Researcher: The target is a serine protease from Alphaproteobacteria, possibly a single domain of it: MLAACASSGAPVARIAEPQIAQAYLPLQARIHLGIDTADGAAVVIAPGIAVTNAHNANLVDPKSIIGRRSDYDLMFFRARHGAPPQTAPVGVGAAVIAYGQGGGGALRIARGTVREIVRCQDCAAANYFIFANDRRREDNAGPGFSGGPVLDTAGRLVGITFGYKDSGRQRLIYAYDMERVRAELSALQKPAN

The starting minibinder is: MDDEFYFPASDNIPSLRSYLRELEARLASGTLSPAEQREVRRRIKNVRERIRALERRARRRRR

Here is the predicted structure of the unmutated complex.
């Protein structure tokens, strides 16, 4: 019975960091047969604009979608509520916290340390970073954390979770940094020529 | 760095299928550079594998 709820962070009653709490949007799954669970997350990153992963698009009102940057698994949509938090860059070795709707449709928290920053050699900006909690696999982010915030210990937004990889007892968590997120929003907002 | 296979951090099959269709449309568009095509194909593979794993889990739970 624990397998369905394990490996997706720990239950938490609320987001402790005020700027993150005001930016966080749980995304509800629409399930035929009448049971809705939250299956993902989004973050307000600019006035009226939220980001999530493109793979969460089915959890968002299609009329609210501003645009998709599917090559980066990012999607931006109009948000009626919330305010953007302060952001910061991320470095190897930094302690991070993630929030999402992991396991059972409730708010979950996960912690880790940045292990690697992966840069695209064909790109001007960092592509993504990888973090892990080496103590316990089940304390890691996972399903339901997509689109959710990754923050530093000062409560500043450093990234958006998009994926994970299990390798033995370890889980590696993948997130785009905010430079990548902003670059992809800017690409949607540039006038066509 | 090695080609990394990762799963989307979602267990919502309809959402993953919608994203898969979008990636397939991107690949078919004819607008991608060779590097972009490789990345989109990698993402397609990862999403398909995630969906298959979730479908296997769902069948076992119904038993």
């Amino acid at each position: 019975m624990l397998a369905a709820c394990a490996s997706s962070g720990a239950p938490v009653a609320r987001i402790a960091e005020p700027q993150i709490a005001q930016a966080y949007l749980p995304l509800q799954a629409r399930i035929h047969l009448g049971i809705d669970t939250a299956d993902g997350a989004a973050v307000v990153i600019a006035p009226g604009i939220a980001v999530t992963n493109a793979h969460n698009a089915n959890l968002v009102d299609p009329k609210s979608i501003i645009g998709r940057r599917s090559d980066y698994d990012l999607m931006f949509f109009r948000a009626r509520h919330g305010a953007p938090p302060q952001t910061a860059p991320v470095g190897v070795g930094a302690a991070v916290i993630a929030y999402g709707q992991g396991g059972g449709g409730a708010l979950r928290i996960a912690r880790g340390t940045v292990r690697e920053i992966v840069r695209c050699q064909d790109c001007a900006a960092a592509n993504y970073f990888i973090f892990a909690n080496d103590r316990r696999r089940e304390d890691n982010a996972g399903p339901g954390f997509s689109g959710g915030p990754v923050l530093d210990t000062a409560g500043r937004l450093v990234g958006i979770t998009f994926g994970y990889k299990d390798s033995g007892r370890q889980r590696l968590i993948y997130a785009y940094d905010m430079e990548r997120v902003r670059a992809e929003l800017s690409a949607l907002q540039k006038p066509a020529n | 760095m090695d080609d990394e296979f990762y799963f989307p951090a979602s267990d919502n099959i309809p959402s993953l299928r919608s994203y898969l269709r979008e990636l397939e449309a991107r690949l078919a568009s004819g607008t991608l550079s060779p590097a972009e095509q490789r990345e989109v194909r990698r993402r397609i593979k990862n999403v398909r594998e995630r969906i298959r794993a979730l479908e296997r889990r769902a069948r076992r739970r119904r038993r």

Modeller: All structures and mutation effects here are computed predictions, not measurements.

Researcher: Take binder alanine 35 to serine and arginine 43 to glutamate. Ala35 grazes target Asp122, while Arg43 lies against target Asp71 and Tyr72, hydrogen bonding to Tyr176 and the Asp71 backbone. What happens?

Modeller: Predicted binding is greatly reduced, with no reliable placement of the binder. An acid beside target Asp71 and Asp73 is probably repelled, though the serine could contribute too.

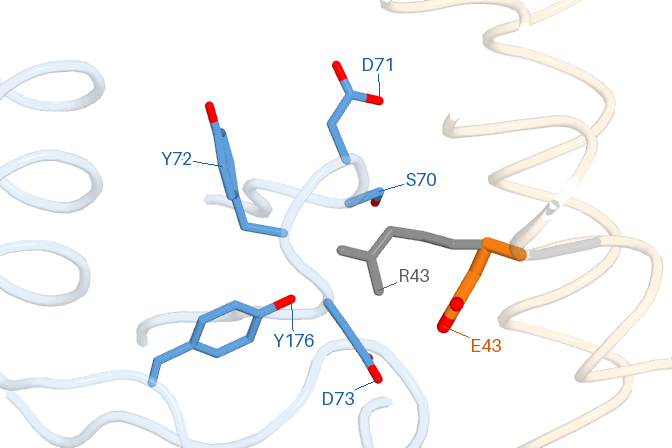
Binder arginine 43 to glutamate, laid onto the earlier pose near target Asp71, Tyr72 and Tyr176, with the old side chain gray, the new orange and the target blue. In every panel, a dashed line is a polar contact in that particular model; the description keeps to bonds found in a majority of the models.

Researcher: What about binder phenylalanine 5 to isoleucine, phenylalanine 7 to leucine and arginine 43 to glutamine? Phe5 brushes target Lys165, Phe7 rests on target Tyr164 and pairs with its backbone, and Arg43 has the bonds just described.

Modeller: This mutant is a poorer predicted binder. Its position is uncertain, so contacts cannot tell us which mutation matters.

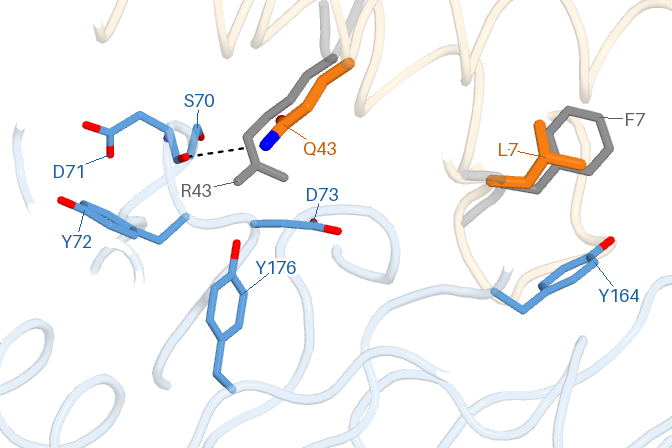
Binder arginine 43 to glutamine and phenylalanine 7 to leucine, with target Asp71, Tyr164 and Tyr176.

Researcher: Suppose arginine 43 to glutamine comes with methionine 1 to serine and serine 10 to isoleucine. Binder Met1 skims target Glu116, Val118 and Tyr128; Ser10 lightly meets target His55, Ser146 and their neighbours.

Modeller: Predicted affinity falls sharply, and no dependable pose emerges. Isoleucine may be too bulky for that polar spot, but its effect is not isolated.

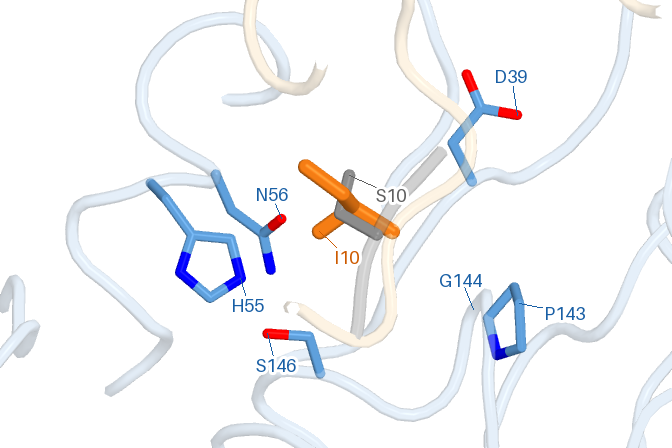
Binder serine 10 to isoleucine, near target His55, Pro143 and Ser146.

Researcher: And binder phenylalanine 5 to methionine with alanine 9 to valine? Phe5 is peripheral, by target Lys165. Ala9 nestles against target Ser146 and Gly163, its backbone bonded to Gly144, Ser146 and Phe162.

Modeller: The pair is predicted to weaken binding, and the binder's placement is unclear. Valine branches right beside the backbone and might crowd those bonds, if it is the cause.

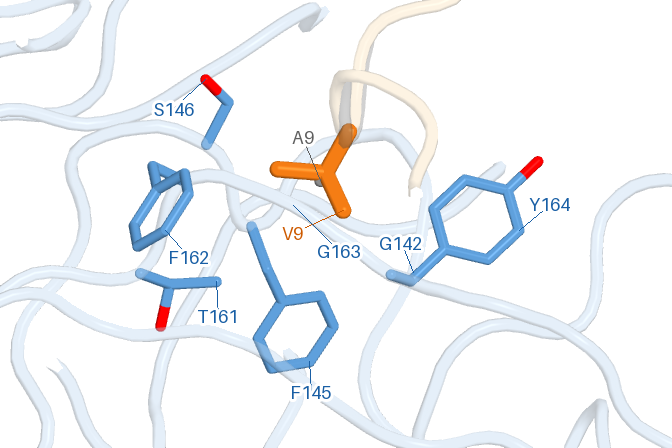
Binder alanine 9 to valine, among target Phe145, Ser146, Phe162 and Gly163.

Researcher: How about binder phenylalanine 7 to arginine, proline 14 to valine and leucine 16 to tyrosine? These contact target Tyr164, Asn58 (faintly) and His55, respectively.

Modeller: They are predicted to destabilize the complex severely, leaving no trustworthy arrangement. A charge against the Tyr164 ring, a lost proline or extra bulk at His55 could each be responsible.

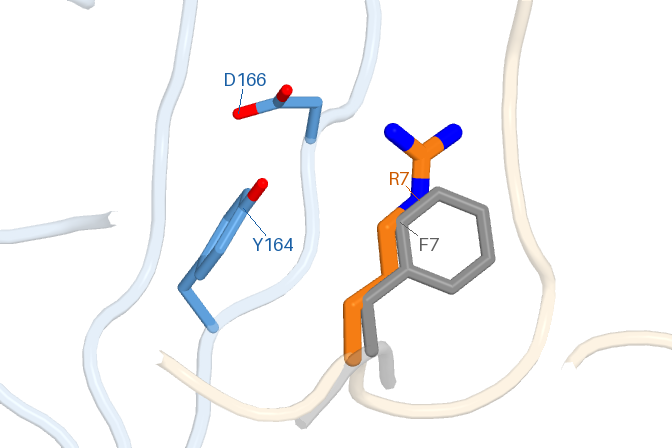
Binder phenylalanine 7 to arginine, beside target Tyr164 and Asp166.

Researcher: Consider binder leucine 16 to lysine and glutamate 39 to aspartate. Leu16 leans on target His55, and Glu39 just reaches target Asp71.

Modeller: This is a much poorer predicted binder, without a settled pose. Lysine puts a charge where a hydrophobic contact was, and aspartate keeps an acid near Asp71; either might matter.

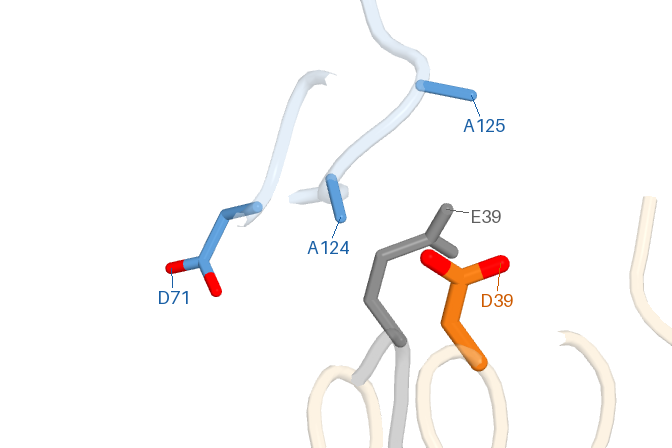
Binder glutamate 39 to aspartate, with target Asp71, Ala124 and Ala125.

Researcher: What does binder tyrosine 19 to arginine do alone? The tyrosine fits against target Ala54, His55, Ser70 and Asp73, and hydrogen bonds to the Ser70 backbone.

Modeller: Predicted affinity falls steeply, and the binder cannot be placed with confidence. Despite the nearby acids, this site seems to need a flat ring with a polar tip more than a flexible positive charge.

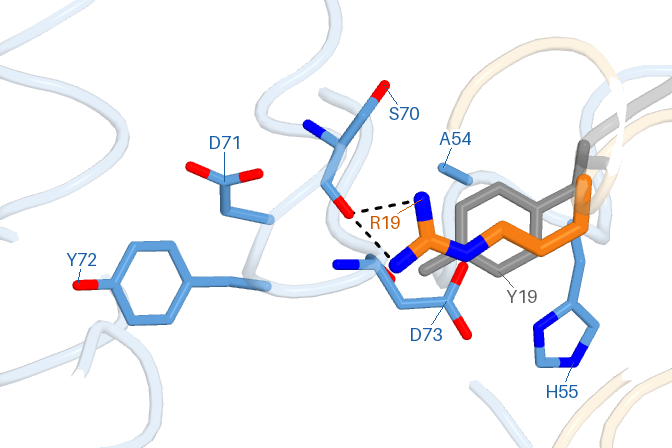
Binder tyrosine 19 to arginine, among target Ala54, His55, Ser70 and Asp73.

Researcher: And binder arginine 50 to glutamate? The arginine lies along target Tyr164 and hydrogen bonds to it.

Modeller: Predicted binding is reduced, and the pose is unresolved. Arginine's flat, positive end suits an aromatic face, and the shorter, negative glutamate probably cannot substitute.

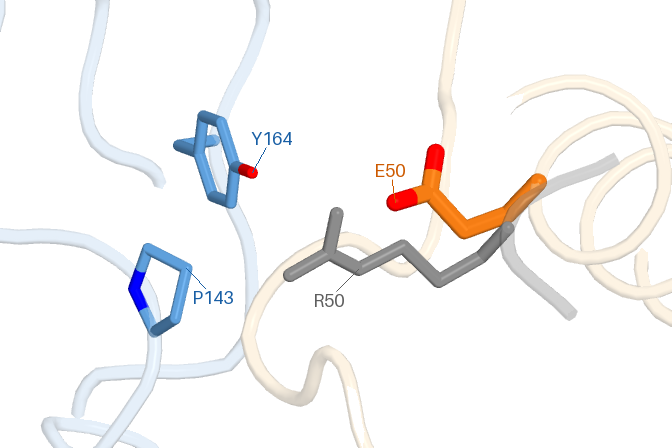
Binder arginine 50 to glutamate, near target Pro143 and Tyr164.

Researcher: What of binder tyrosine 6 to isoleucine? Its ring sits against target Phe162 and Tyr174.

Modeller: Predicted affinity rises substantially, making this mutant the current lead. Ile6 keeps target Tyr174 but leaves Phe162, while binder Ala9 trades target Gly163 for Tyr164. The contacts alone don't explain the gain. Isoleucine favors an extended backbone, which may help this loop lie along the target's strand.

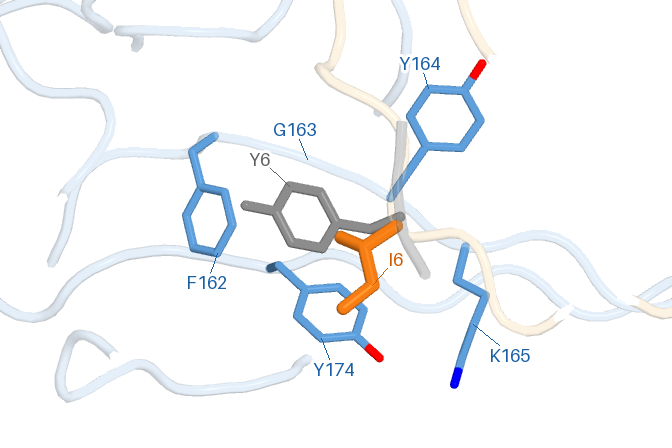
Binder tyrosine 6 to isoleucine, with target Phe162, Gly163 and Tyr174.

Researcher: On that lead, take alanine 9 to leucine and glutamate 39 to arginine. Binder Ala9 touches target Ser146 and Tyr164 and retains its backbone bonds; Glu39 now rests by target Ala124 and Ala125.

Modeller: Together they are predicted to strengthen binding, and both carry forward. Leu9 reaches target Gly142, Phe145, Ser146, Gly163 and Tyr164, although only its backbone bond to Gly144 survives. Arg39 contacts target Tyr72 and forms a salt bridge with Asp71, which binder Arg26 gives up. Binder Ile6 also gains target Gly163, and Tyr19 bonds to target Asp73. Leucine branches farther out than valine and may fill the pocket more comfortably, but the arginine's charge pairing could equally deserve credit.

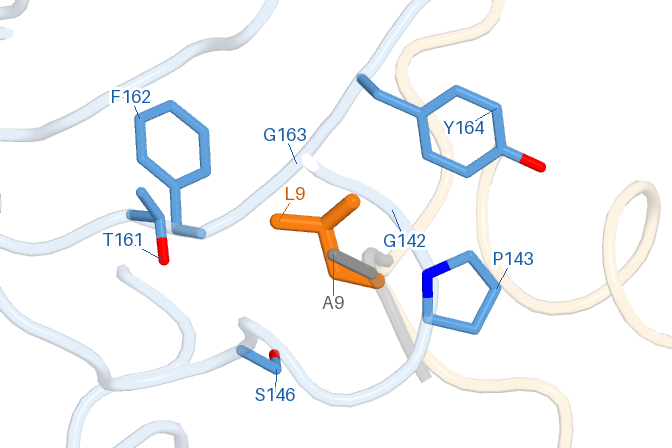
Binder alanine 9 to leucine, among target Gly142, Ser146, Gly163 and Tyr164.

Researcher: What follows from binder phenylalanine 7 to methionine, glutamate 22 to methionine and arginine 57 to glycine? Phe7 adjoins target Tyr164, Glu22 makes a salt bridge with target Arg68 and a hydrogen bond with Ser70, and Arg57 has no lasting target contact.

Modeller: Predicted binding is markedly reduced. Met7 preserves the Tyr164 contacts, but Met22 touches Arg68 without either polar link, and binder Leu9 loses its backbone bond to target Gly144. Those losses are plausible causes, and Gly57 may also loosen the binder's second helix.

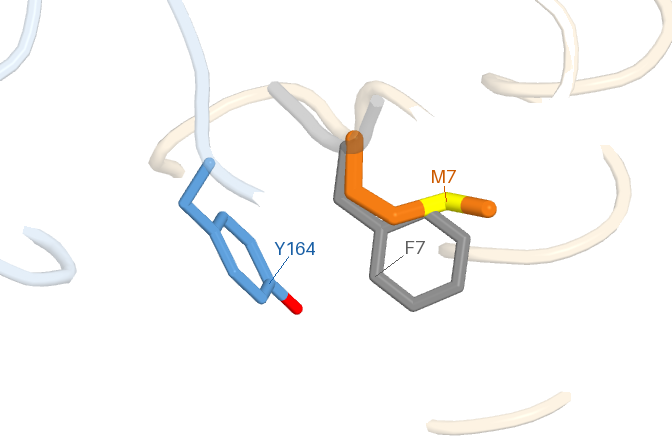
Binder phenylalanine 7 to methionine, beside target Tyr164.

Researcher: How do binder proline 8 to alanine and leucine 16 to tryptophan fare? Both original residues press against target His55.

Modeller: They are predicted to destabilize the complex greatly, and no convincing pose remains. Alanine may relax the loop, or tryptophan may crowd His55. Every mutant replacing Leu16 has fared poorly, but always with other mutations present.

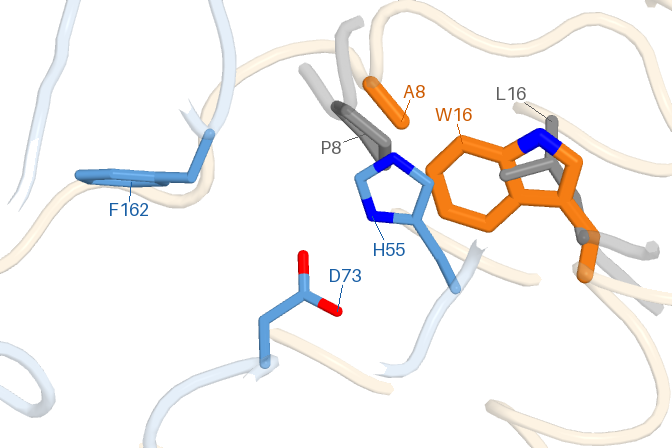
Binder proline 8 to alanine and leucine 16 to tryptophan, near target His55, Asp73 and Phe162.

Researcher: Now combine binder phenylalanine 5 to isoleucine, serine 10 to threonine and arginine 43 to glutamine. Phe5 grazes target Tyr164 and Lys165, and Ser10 grazes His55 and Pro143. Arg43 meets target Asp73 and bonds to Tyr176 and the Asp71 backbone.

Modeller: Predicted binding is improved, and this becomes the current lead. Ile5 stays peripheral, while Thr10 settles against His55. Gln43 lies against Asp71 and keeps that backbone bond, but not the Tyr176 bond. Binder Leu16 leaves His55, and Tyr19 loses its bond to Asp73. Threonine may add a snug contact while remaining polar, though no mutation is isolated. Gln43 also appeared in poorer mutants, so context seems to matter; perhaps Arg39 now supplies the positive charge this patch favors.

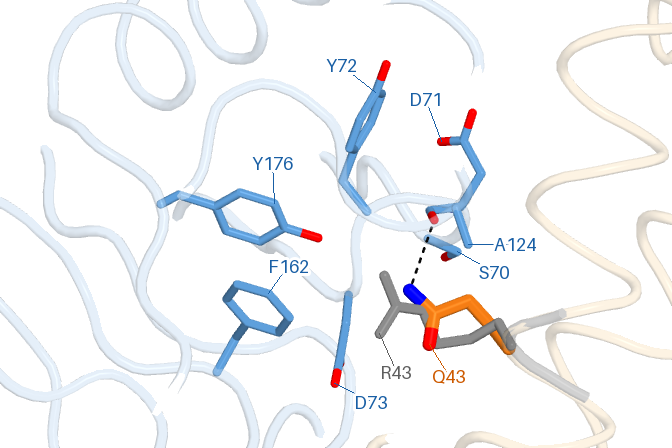
Binder arginine 43 to glutamine, with target Asp71, Asp73 and Tyr176.

Researcher: What about binder phenylalanine 7 to leucine, valine 40 to threonine and alanine 53 to valine? Phe7 contacts target Tyr164, Val40 contacts target Asp71, and Ala53 has no steady partner.

Modeller: Predicted binding is essentially unchanged, so the lead stands. Leu7 keeps both the side-chain contact and the backbone pairing, Thr40 only brushes Asp71, and Val53 stays clear of the target.

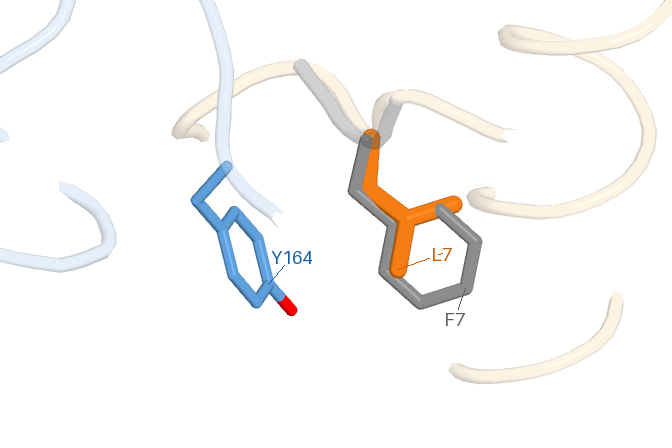
Binder phenylalanine 7 to leucine, against target Tyr164.

Researcher: And phenylalanine 7 to leucine, at that same Tyr164 contact, with threonine 31 to leucine, in a binder loop that makes no steady target contact?

Modeller: Predicted affinity holds about level, and neither is kept. Leu31 finds no partner, and Leu7 again engages Tyr164, suggesting that an aromatic ring is optional here.

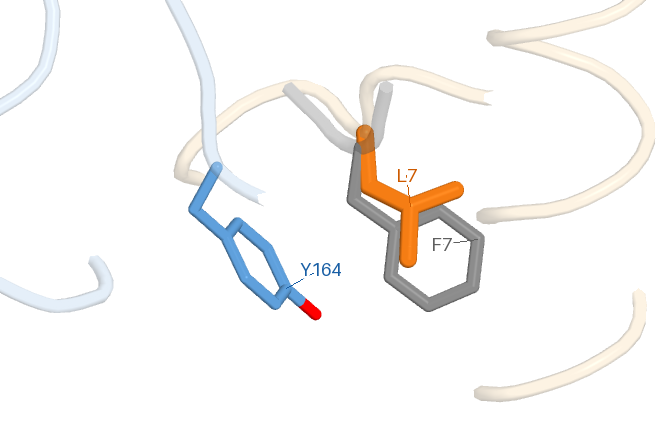
Binder phenylalanine 7 to leucine, next to target Tyr164.

Researcher: Suppose phenylalanine 7 to leucine comes with lysine 45 to arginine. Binder Phe7 sits on target Tyr164, while Lys45 is not consistently in contact.

Modeller: The mutant is neither a better nor a poorer predicted binder, so the lead stays. Leu7 maintains its contacts, and Arg45 adds none. Binder Ser15 loses a hydrogen bond to target Asn58, and binder Arg26 approaches the like-charged target Arg69, apparently at little cost.

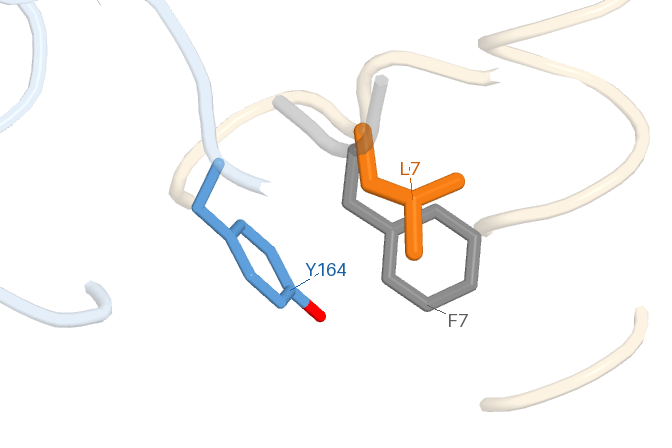
Binder phenylalanine 7 to leucine, alongside target Tyr164.

Researcher: Which design is best overall?

Modeller: The one carrying Ile5, Ile6, Leu9, Thr10, Arg39 and Gln43. It is a far better predicted binder than the start, with a confidently modelled interface. Its sequence is: MDDEIIFPLTDNIPSLRSYLRELEARLASGTLSPAEQRRVRRQIKNVRERIRALERRARRRRR

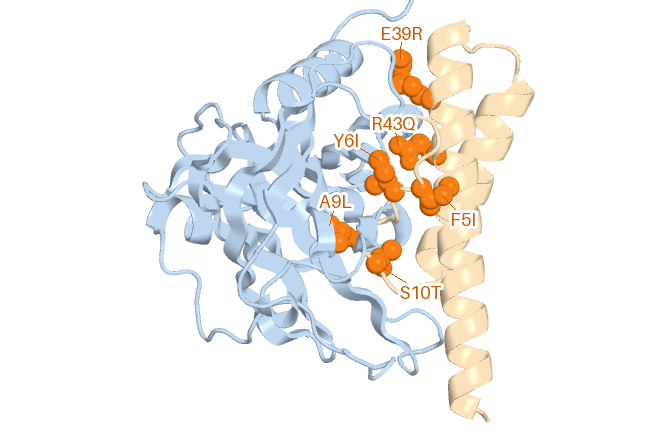
The final complex, with the target pale blue, the binder pale orange and side chains that differ from the start as orange spheres.

Researcher: So what does this target want from a binder?

Modeller: The predictions favor an extended loop paired with the backbone of target Tyr164. Binder position 6 prefers isoleucine to tyrosine, and position 7 accepts phenylalanine or leucine. With less certainty, because they changed in combinations, they favor leucine at 9 beside target Phe145 and Ser146, and Pro8 and Thr10 against target His55.

On the binder's helices, they favor Tyr19 between target His55 and Ser70, and Arg50 on target Tyr164, both supported by single mutations. Combined mutants suggest keeping Glu22 opposite target Arg68, and meeting target Asp71 with Arg39 and a hydrogen bond donor at 43.

They argue against arginine at binder position 19 and glutamate at 50. More tentatively, avoid an acid at 43, arginine at 7, valine at 9, isoleucine at 10, and charged or large aromatic side chains at 16.